# Mutations in a minibinder against a Pseudomonas molybdenum cofactor cytidylyltransferase

Target sequence (molybdenum cofactor cytidylyltransferase, possibly a single domain): MLAAGFSRRFGSDKRRARLAGGQTLLAASLALPFSELPEVWVVLRPEDDPRELSVPRGVRVLHSAHAAHGMGHSLADGVRSLAPHSEAEVLAIFLGDMPWIGADSLRCLLAQAAPDAIVVPTFAGQPGHPVLFGRSFWPELQLLRGDNGAREVIRANPQAVRRVAVSDPAILRDVDTPQCIE

Starting minibinder, 65 residues: HFHHLSAEEREALLEPLEKLIVALFKELNAVKNSDDGDSAGGRAERRALNRMIDRVFEIYYAVQQ

Predicted structure:
């Protein structure tokens, strides 16, 4: 079973920005994991209202007191909260400002997932998102601090990393400004 | 758009387009991380780079079909 977690610090306006078609940026970024995975978790700040961010009703919401302190803190809080409540063997880490990742790319990554593997997508040799962490690595994710997110766990476990080349450049692309959401 | 190219001709375009995509992201990230990245000039430069990325993505997806 797979779970997806989202974590990224935003200025308040970015998450509420509307894409073409009317979705908020966060809701658009949740659409793929929500449609493809059996459970989805989102990590929000304590003050965030998931309805104002248009978080889909079936997404599990976790509020993190440390979400503003860095992606490592936010991810660690998220994994700590979700791990006792999930039987999933793999966690896919998505960012909340990357709405264009293709379903075929995710399915290629899922094909390589295992409880003892870390799956990293690449496009033209460049690593992107989402990164999939087998359950064996969740204790290390819970210890993360700082702004580098899950990169430290990847670097610490080179023997477990499976790099998967995909032809989808969207694994590299976050949304930068509202005008980029055309 | 590219439906008159052979499969071999389309395949030959993929690597140059991939290199261009990576180069554009590197340039965009450099502007985003600069001291002036959030200035009016920096925002204008980031908008221009994002438009270029949009166009190259369209070409890349069309070539893959």
């Amino acid at each position: 079973m797979l779970a997806a977690g989202f974590s990224r610090r935003f200025g308040s306006d970015k998450r509420r920005a509307r894409l073409a078609g009317g979705q908020t940026l966060l809701a658009a970024s949740l659409a793929l994991p929500f449609s493809e995975l059996p459970e989805v978790w989102v990590v929000l700040r304590p003050e965030d209202d998931p309805r104002e961010l248009s978080v889909p009703r079936g997404v599990r919401v976790l509020h993190s007191a440390h979400a503003a302190h860095g992606m490592g803190h936010s991810l660690a809080d998220g994994v700590r909260s979700l791990a006792p409540h999930s039987e999933a063997e793999v966690l896919a880490i998505f960012l909340g400002d990357m709405p264009w990742i293709g379903a075929d790319s995710l399915r290629c990554l899922l094909a390589q997932a295992a409880p003892d593997a870390i799956v990293v997508p690449t496009f033209a040799g460049q690593p992107g998102h989402p990164v999939l962490f087998g359950r064996s690595f969740w204790p290390e994710l819970q210890l993360l601090r700082g702004d580098n997110g899950a990169r430290e766990v990847i670097r610490a476990n080179p023997q477990a990393v499976r790099r998967v080349a995909v032809s989808d450049p969207a694994i590299l692309r976050d949304v930068d400004t509202p005008q980029c959401i055309e | 758009h590219f439906h008159h190219l052979s499969a071999e001709e389309r395949e030959a375009l993929l690597e140059p387009l991939e290199k261009l995509i990576v180069a554009l992201f590197k340039e965009l990230n450099a502007v985003k991380n600069s001291d002036d990245g959030d200035s009016a000039g920096g925002r204008a430069e980031r908008r221009a780079l994002n438009r270029m990325i949009d166009r190259v993505f369209e070409i890349y997806y069309a070539v893959q079909q």

The site consists of target loop residues Phe123 and Gln126 and a stretch of loops and short helices from Ser167 to Cys180. Target Phe123, Pro169 and Leu172 offer a nonpolar surface, while Arg173, Asp174 and Asp176 form a charged patch. The binder meets the site with two helices.

All structures and effects on binding described here are computed, not measured. Each candidate is made from, and compared with, the best design so far, called the incumbent.

## 1. Ile21→Val

Binder Ile21, in the first helix, packs against target Phe123 and Pro169. Valine here is predicted to diminish binding sharply, and the starting design remains the incumbent. The model cannot place the candidate with confidence. Valine is one carbon shorter and may leave a gap against this nonpolar surface.

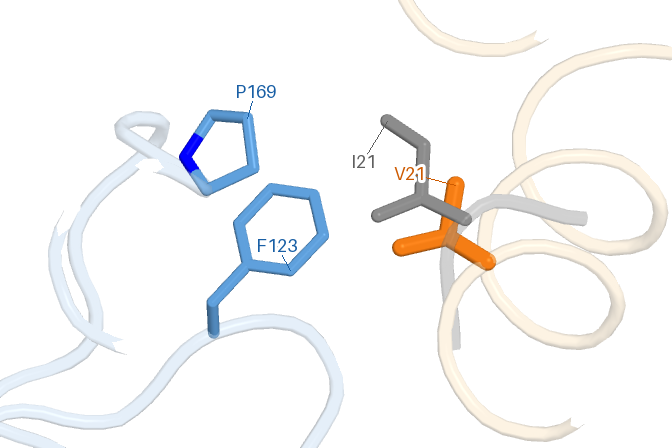
Ile21→Val beside target Phe123 and Pro169, with the old side chain in gray, the new one in orange and target residues in blue. In every panel, a dashed line is a polar contact in that particular model; the discussion ignores those that don't recur across predictions.

## 2. Phe25→Val and Asn29→Lys

In the binder's first helix, Phe25 rests on target Leu172 and Arg173, while Asn29 has no lasting contact with the target. Predicted binding is improved, and both mutations are carried forward.

Val25 only grazes target Leu172, and Lys29 forms no persistent contact. Binder Asn50 also loses its backbone hydrogen bond to target Arg173, and binder Phe57 leaves target Ala170. These losses do not explain the gain, and neither mutation can be credited alone.

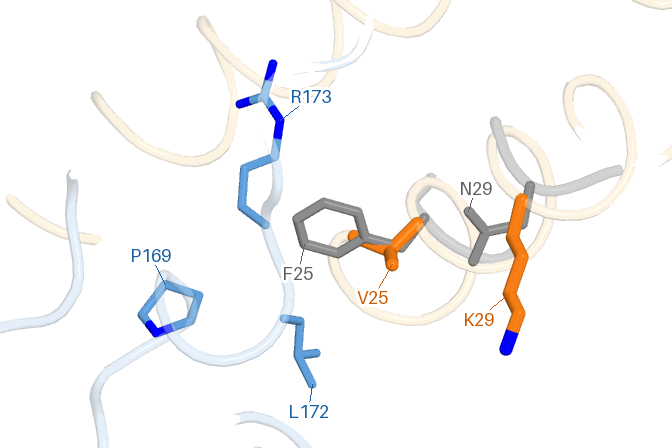
Phe25→Val and Asn29→Lys with target Pro169, Leu172 and Arg173.

## 3. Val22→Glu and Lys32→Arg

Binder Val22 packs against target Gln126. Further along the first helix, Lys32 forms salt bridges with target Asp174 and Asp176, near the like charge of target Arg8. The candidate is far less likely to bind, by the model, and is dropped. No reliable complex emerges, and this comparison alone cannot separate the two mutations.

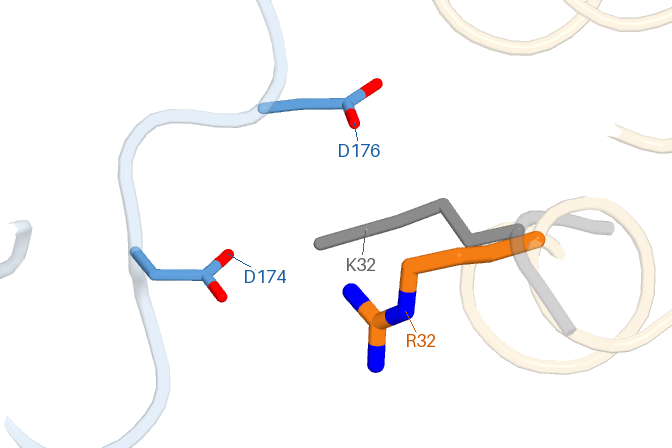
Lys32→Arg with target Asp174 and Asp176, the candidate overlaid on the incumbent's pose.

## 4. Lys32→Arg

Here arginine alone replaces the binder lysine that pairs with target Asp174 and Asp176. Predicted binding is essentially unchanged, so Lys32 stays.

Arg32 keeps the salt bridges and the packing on target Asp176, suggesting that either long, positive side chain serves. This points to Val22→Glu as the likely problem in candidate 3, perhaps because it puts a charge where a nonpolar side chain packed.

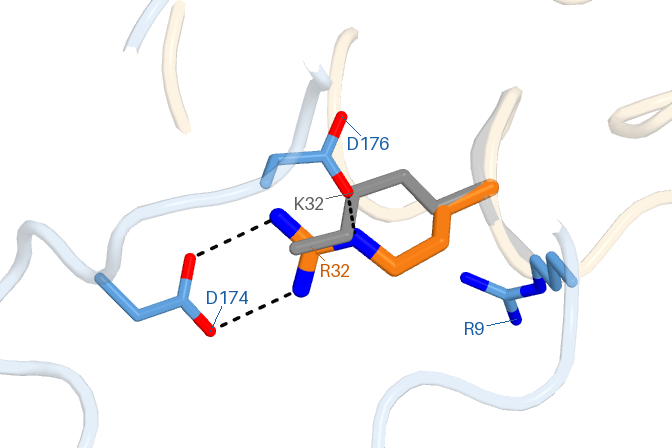
Lys32→Arg with target Arg9, Asp174 and Asp176.

## 5. Ile21→Trp

The binder isoleucine lying against target Phe123 and Pro169 becomes tryptophan. This candidate is expected to be a much weaker binder and is not kept. Its position on the target is uncertain. The bulky indole may not fit, and since valine also fares poorly, the space appears selective for size and shape.

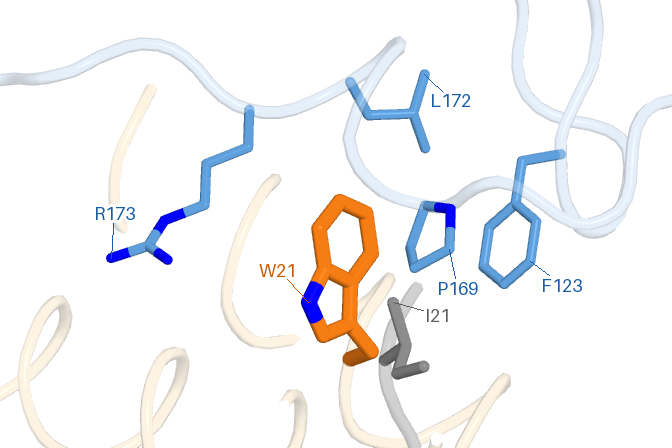
Ile21→Trp among target Phe123, Pro169, Leu172 and Arg173.

## 6. Asn50→Ile

From the second helix, binder Asn50 hydrogen-bonds to target Arg173 and Asp176. With isoleucine, predicted binding is greatly reduced, and the incumbent stands. The model finds no convincing arrangement of the chains. An amide can both donate and accept hydrogen bonds, whereas a hydrocarbon side chain probably leaves these polar groups without a partner.

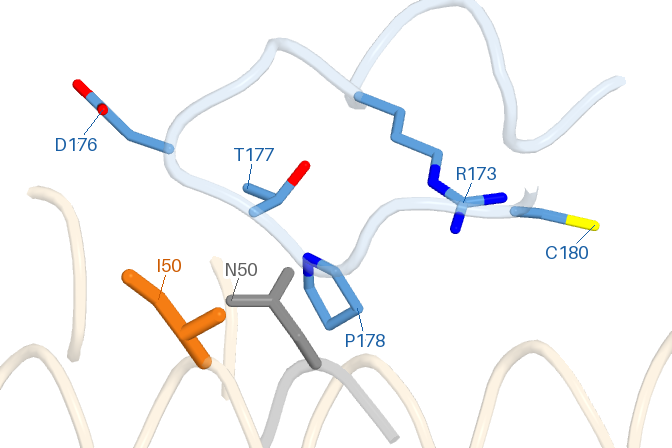
Asn50→Ile with target Arg173, Asp176, Thr177, Pro178 and Cys180.

## 7. Lys32→His

Histidine replaces binder Lys32, the salt-bridge partner of target Asp174 and Asp176. The mutation is predicted to diminish binding severely and is discarded. No trustworthy complex is obtained. Histidine is shorter and mostly neutral at physiological pH, so it likely lacks the reach and charge that lysine and arginine share.

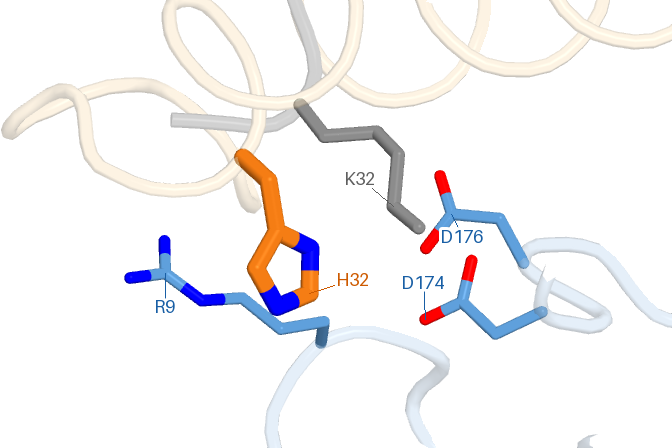
Lys32→His near target Arg9, Asp174 and Asp176.

## 8. Arg46→Gln

Binder Arg46, in the second helix, forms a salt bridge with target Asp176. By the model, the glutamine candidate is much less likely to bind, so arginine is retained. The binding mode is left unresolved. Glutamine is polar but uncharged, which suggests that the aspartate needs a positive partner here.

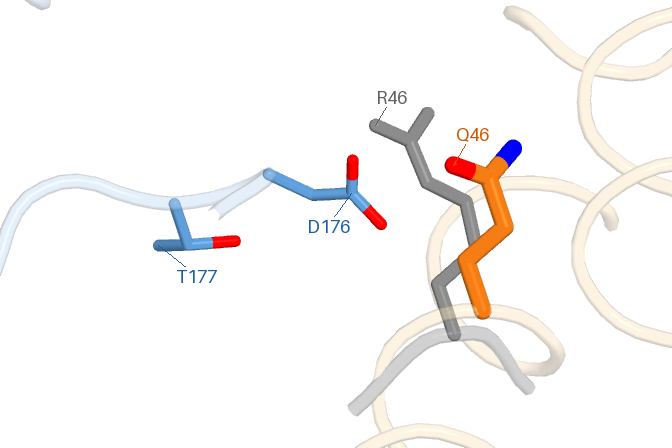
Arg46→Gln beside target Asp176 and Thr177.

## 9. Ile21→Met and Asp54→Arg

Binder Ile21 contacts target Phe123 and Pro169, and binder Asp54, in the second helix, pairs with target Arg173. Predicted binding is steeply reduced, and neither mutation is adopted.

The candidate cannot be positioned reliably. Arg54 would turn an attraction to target Arg173 into a repulsion, and Met21 may fit less snugly than the branched isoleucine. Either or both could be responsible.

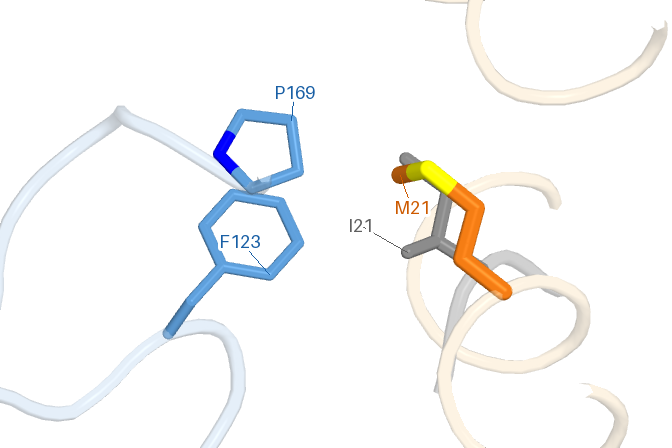
Ile21→Met with target Phe123 and Pro169.

## 10. Glu18→Ala

Binder Glu18, in the first helix, lies against target Phe123. Alanine is predicted to boost binding, and this candidate becomes the incumbent.

Ala18 still touches target Phe123, binder Val22 now reaches that ring too, and binder Tyr61 gains a hydrogen bond to target Asp168. Replacing a carboxylate with a small, helix-favoring methyl group may let the helix settle more closely against the aromatic surface.

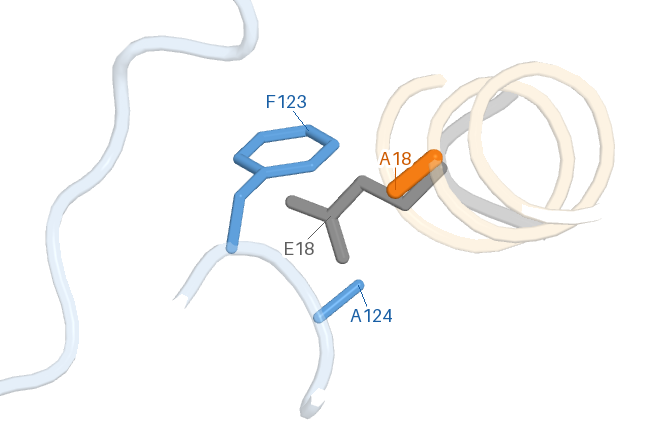
Glu18→Ala next to target Phe123 and Ala124.

## 11. Asp54→Gly

Glycine replaces binder Asp54, which forms a salt bridge with target Arg173. The result is expected to be a weaker binder, and Asp54 stays. Gly54 makes only marginal contact with the target arginine. The lost charge pair is the probable cause, although glycine may also loosen the helix.

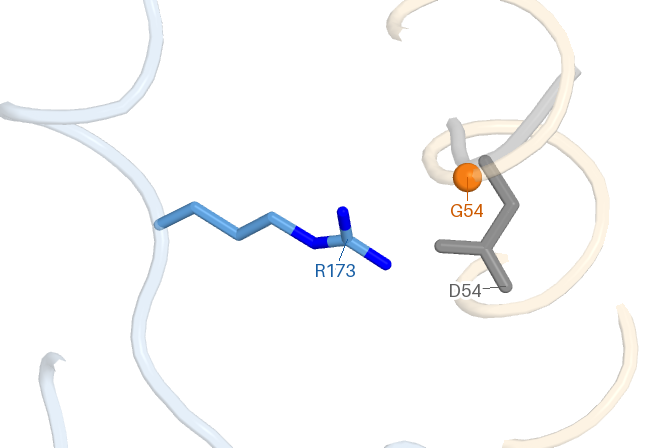
Asp54→Gly opposite target Arg173.

## 12. Arg46→Tyr

Binder Arg46, paired with target Asp176, is exchanged for tyrosine. Predicted binding is strongly reduced, leaving the incumbent in place.

Tyr46 hydrogen-bonds to target Asp176 and packs against it and Thr177, while binder Lys32 stops packing on that aspartate. Together with the glutamine result, this suggests that neutral contacts cannot stand in for the salt bridge.

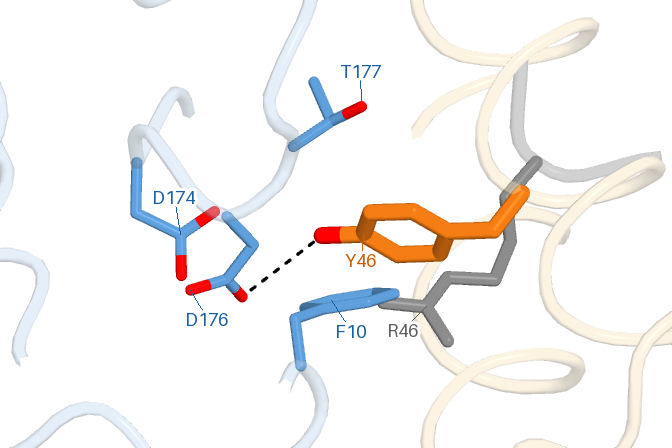
Arg46→Tyr with target Phe10, Asp174, Asp176 and Thr177.

## 13. Ile53→Asp and Tyr61→Ile

In the binder's second helix, Ile53 packs along target Arg173, and Tyr61 covers target Pro169 and hydrogen-bonds to Asp168. This pair is predicted to diminish binding greatly and is set aside.

The model settles on no dependable complex. Aspartate would give up nonpolar packing along the arginine, and isoleucine lacks tyrosine's ring and hydroxyl. Their separate effects are unknown.

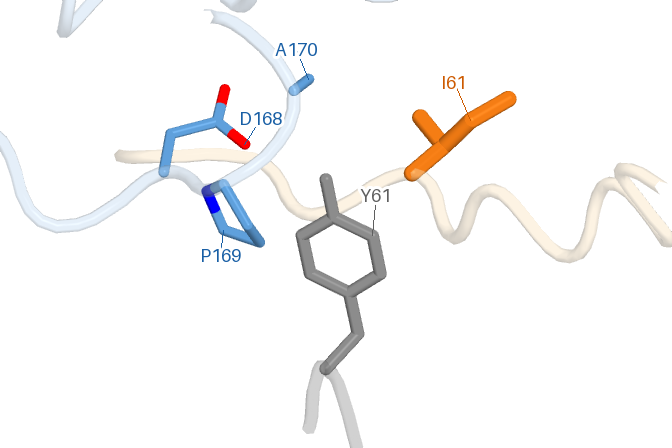
Tyr61→Ile with target Asp168, Pro169 and Ala170, the candidate overlaid on the incumbent's pose.

## 14. Phe57→Pro

Binder Phe57, within the second helix, packs against target Pro169 and Arg173. The proline candidate is expected to be a far weaker binder and is not taken forward. Pro57 touches target Arg173 but loses Pro169. Besides its shorter reach, proline lacks the backbone NH that a helix needs and may distort this one.

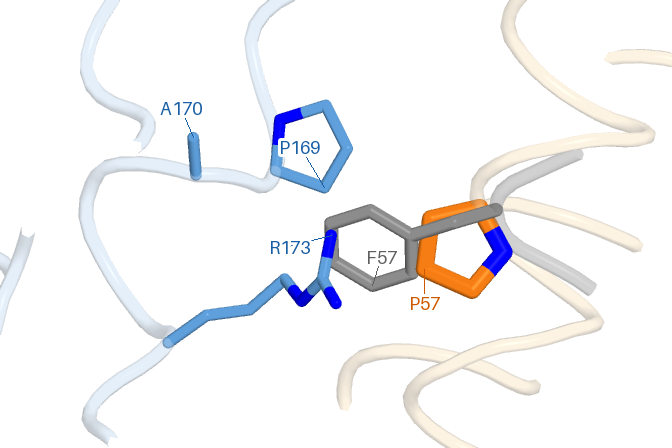
Phe57→Pro facing target Pro169, Ala170 and Arg173.

## 15. Phe57→Met

Methionine replaces the same binder phenylalanine, which rests on target Pro169 and Arg173. The candidate is more likely to bind, by the model, and takes over as incumbent.

Met57 preserves the packing on both residues. Binder Asn50 regains its backbone hydrogen bond to target Arg173, while binder Tyr61 loses its bond to target Asp168. A long, flexible nonpolar chain may adapt to this surface better than a rigid ring.

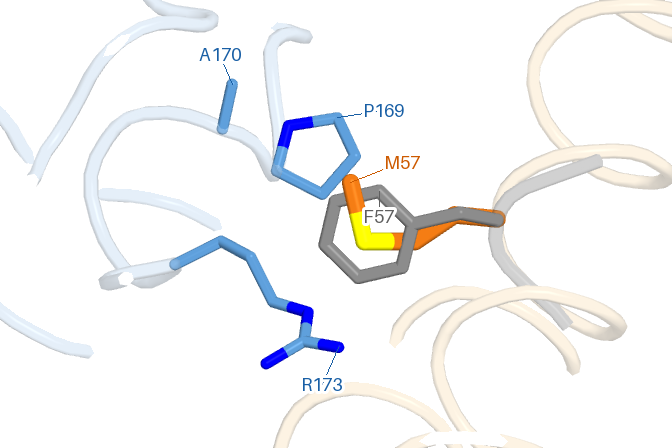
Phe57→Met facing target Pro169, Ala170 and Arg173.

## 16. Arg46→Thr and Met57→Leu

Binder Arg46 pairs with target Asp176, and binder Met57 lies against target Pro169 and Arg173. Predicted binding is much reduced, so both mutations are dropped.

Thr46 has no sustained contact with the target, whereas Leu57 keeps methionine's partners. Given the other results at position 46, the missing salt bridge is the likelier cause, though a cost from leucine cannot be excluded.

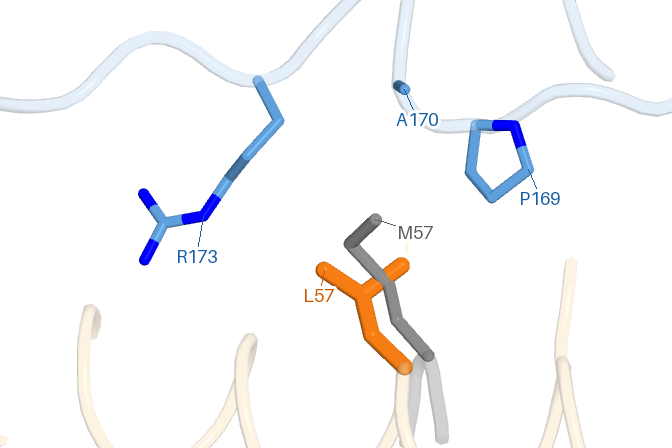
Met57→Leu with target Pro169, Ala170 and Arg173.

## 17. Lys32→Arg and Arg47→Ala

In the incumbent, binder Lys32 forms a salt bridge with target Asp174 and packs on Asp176. Binder Arg47, in the second helix, touches target Gln179 and makes a backbone hydrogen bond with it. Predicted binding is about the same, and the incumbent is retained.

Arg32 forms salt bridges with target Asp174 and Asp176, while Ala47 loses hold of Gln179. Because Lys32→Arg made little difference before, the Gln179 contact seems dispensable, although small effects could cancel.

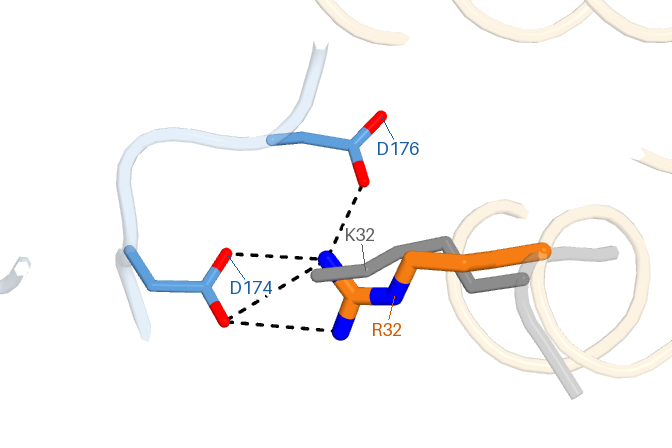
Lys32→Arg with target Asp174 and Asp176.

## Final design

The best design is candidate 15, which carries Glu18→Ala, Phe25→Val, Asn29→Lys and Phe57→Met. It is expected to be a much stronger binder than the starting design, and its interface is modelled with confidence.

Final sequence: HFHHLSAEEREALLEPLAKLIVALVKELKAVKNSDDGDSAGGRAERRALNRMIDRVMEIYYAVQQ

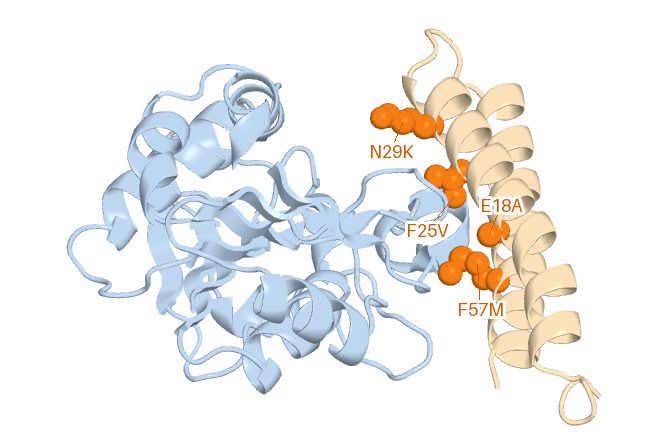
The final complex, with the target in pale blue, the binder in pale orange and side chains that differ from the start as orange spheres.

## What the target wants from a binder

Around target Phe123 and Pro169, the predictions favor well-fitted nonpolar side chains: isoleucine at binder position 21, a small alanine at 18, valine at 22 and methionine at 57, which also covers target Arg173. Binder Ile53, Tyr60 and Tyr61 add packing, and Gln64 hydrogen-bonds to the backbone of target Ser167, but none of these is tested alone.

At the charged patch, the predictions favor complementary partners. Binder position 32 takes lysine or arginine for target Asp174 and Asp176, and position 46 takes arginine for Asp176. Binder Asn50 bridges target Arg173 and Asp176 with hydrogen bonds, and binder Asp54 balances the arginine's charge. The binder's Arg47 and its original ring at position 25 appear dispensable.

The model disfavors shrinking or enlarging binder Ile21, removing the charge at 32, 46 or 54, making position 50 nonpolar, placing proline at 57 and, probably, introducing glutamate at 22.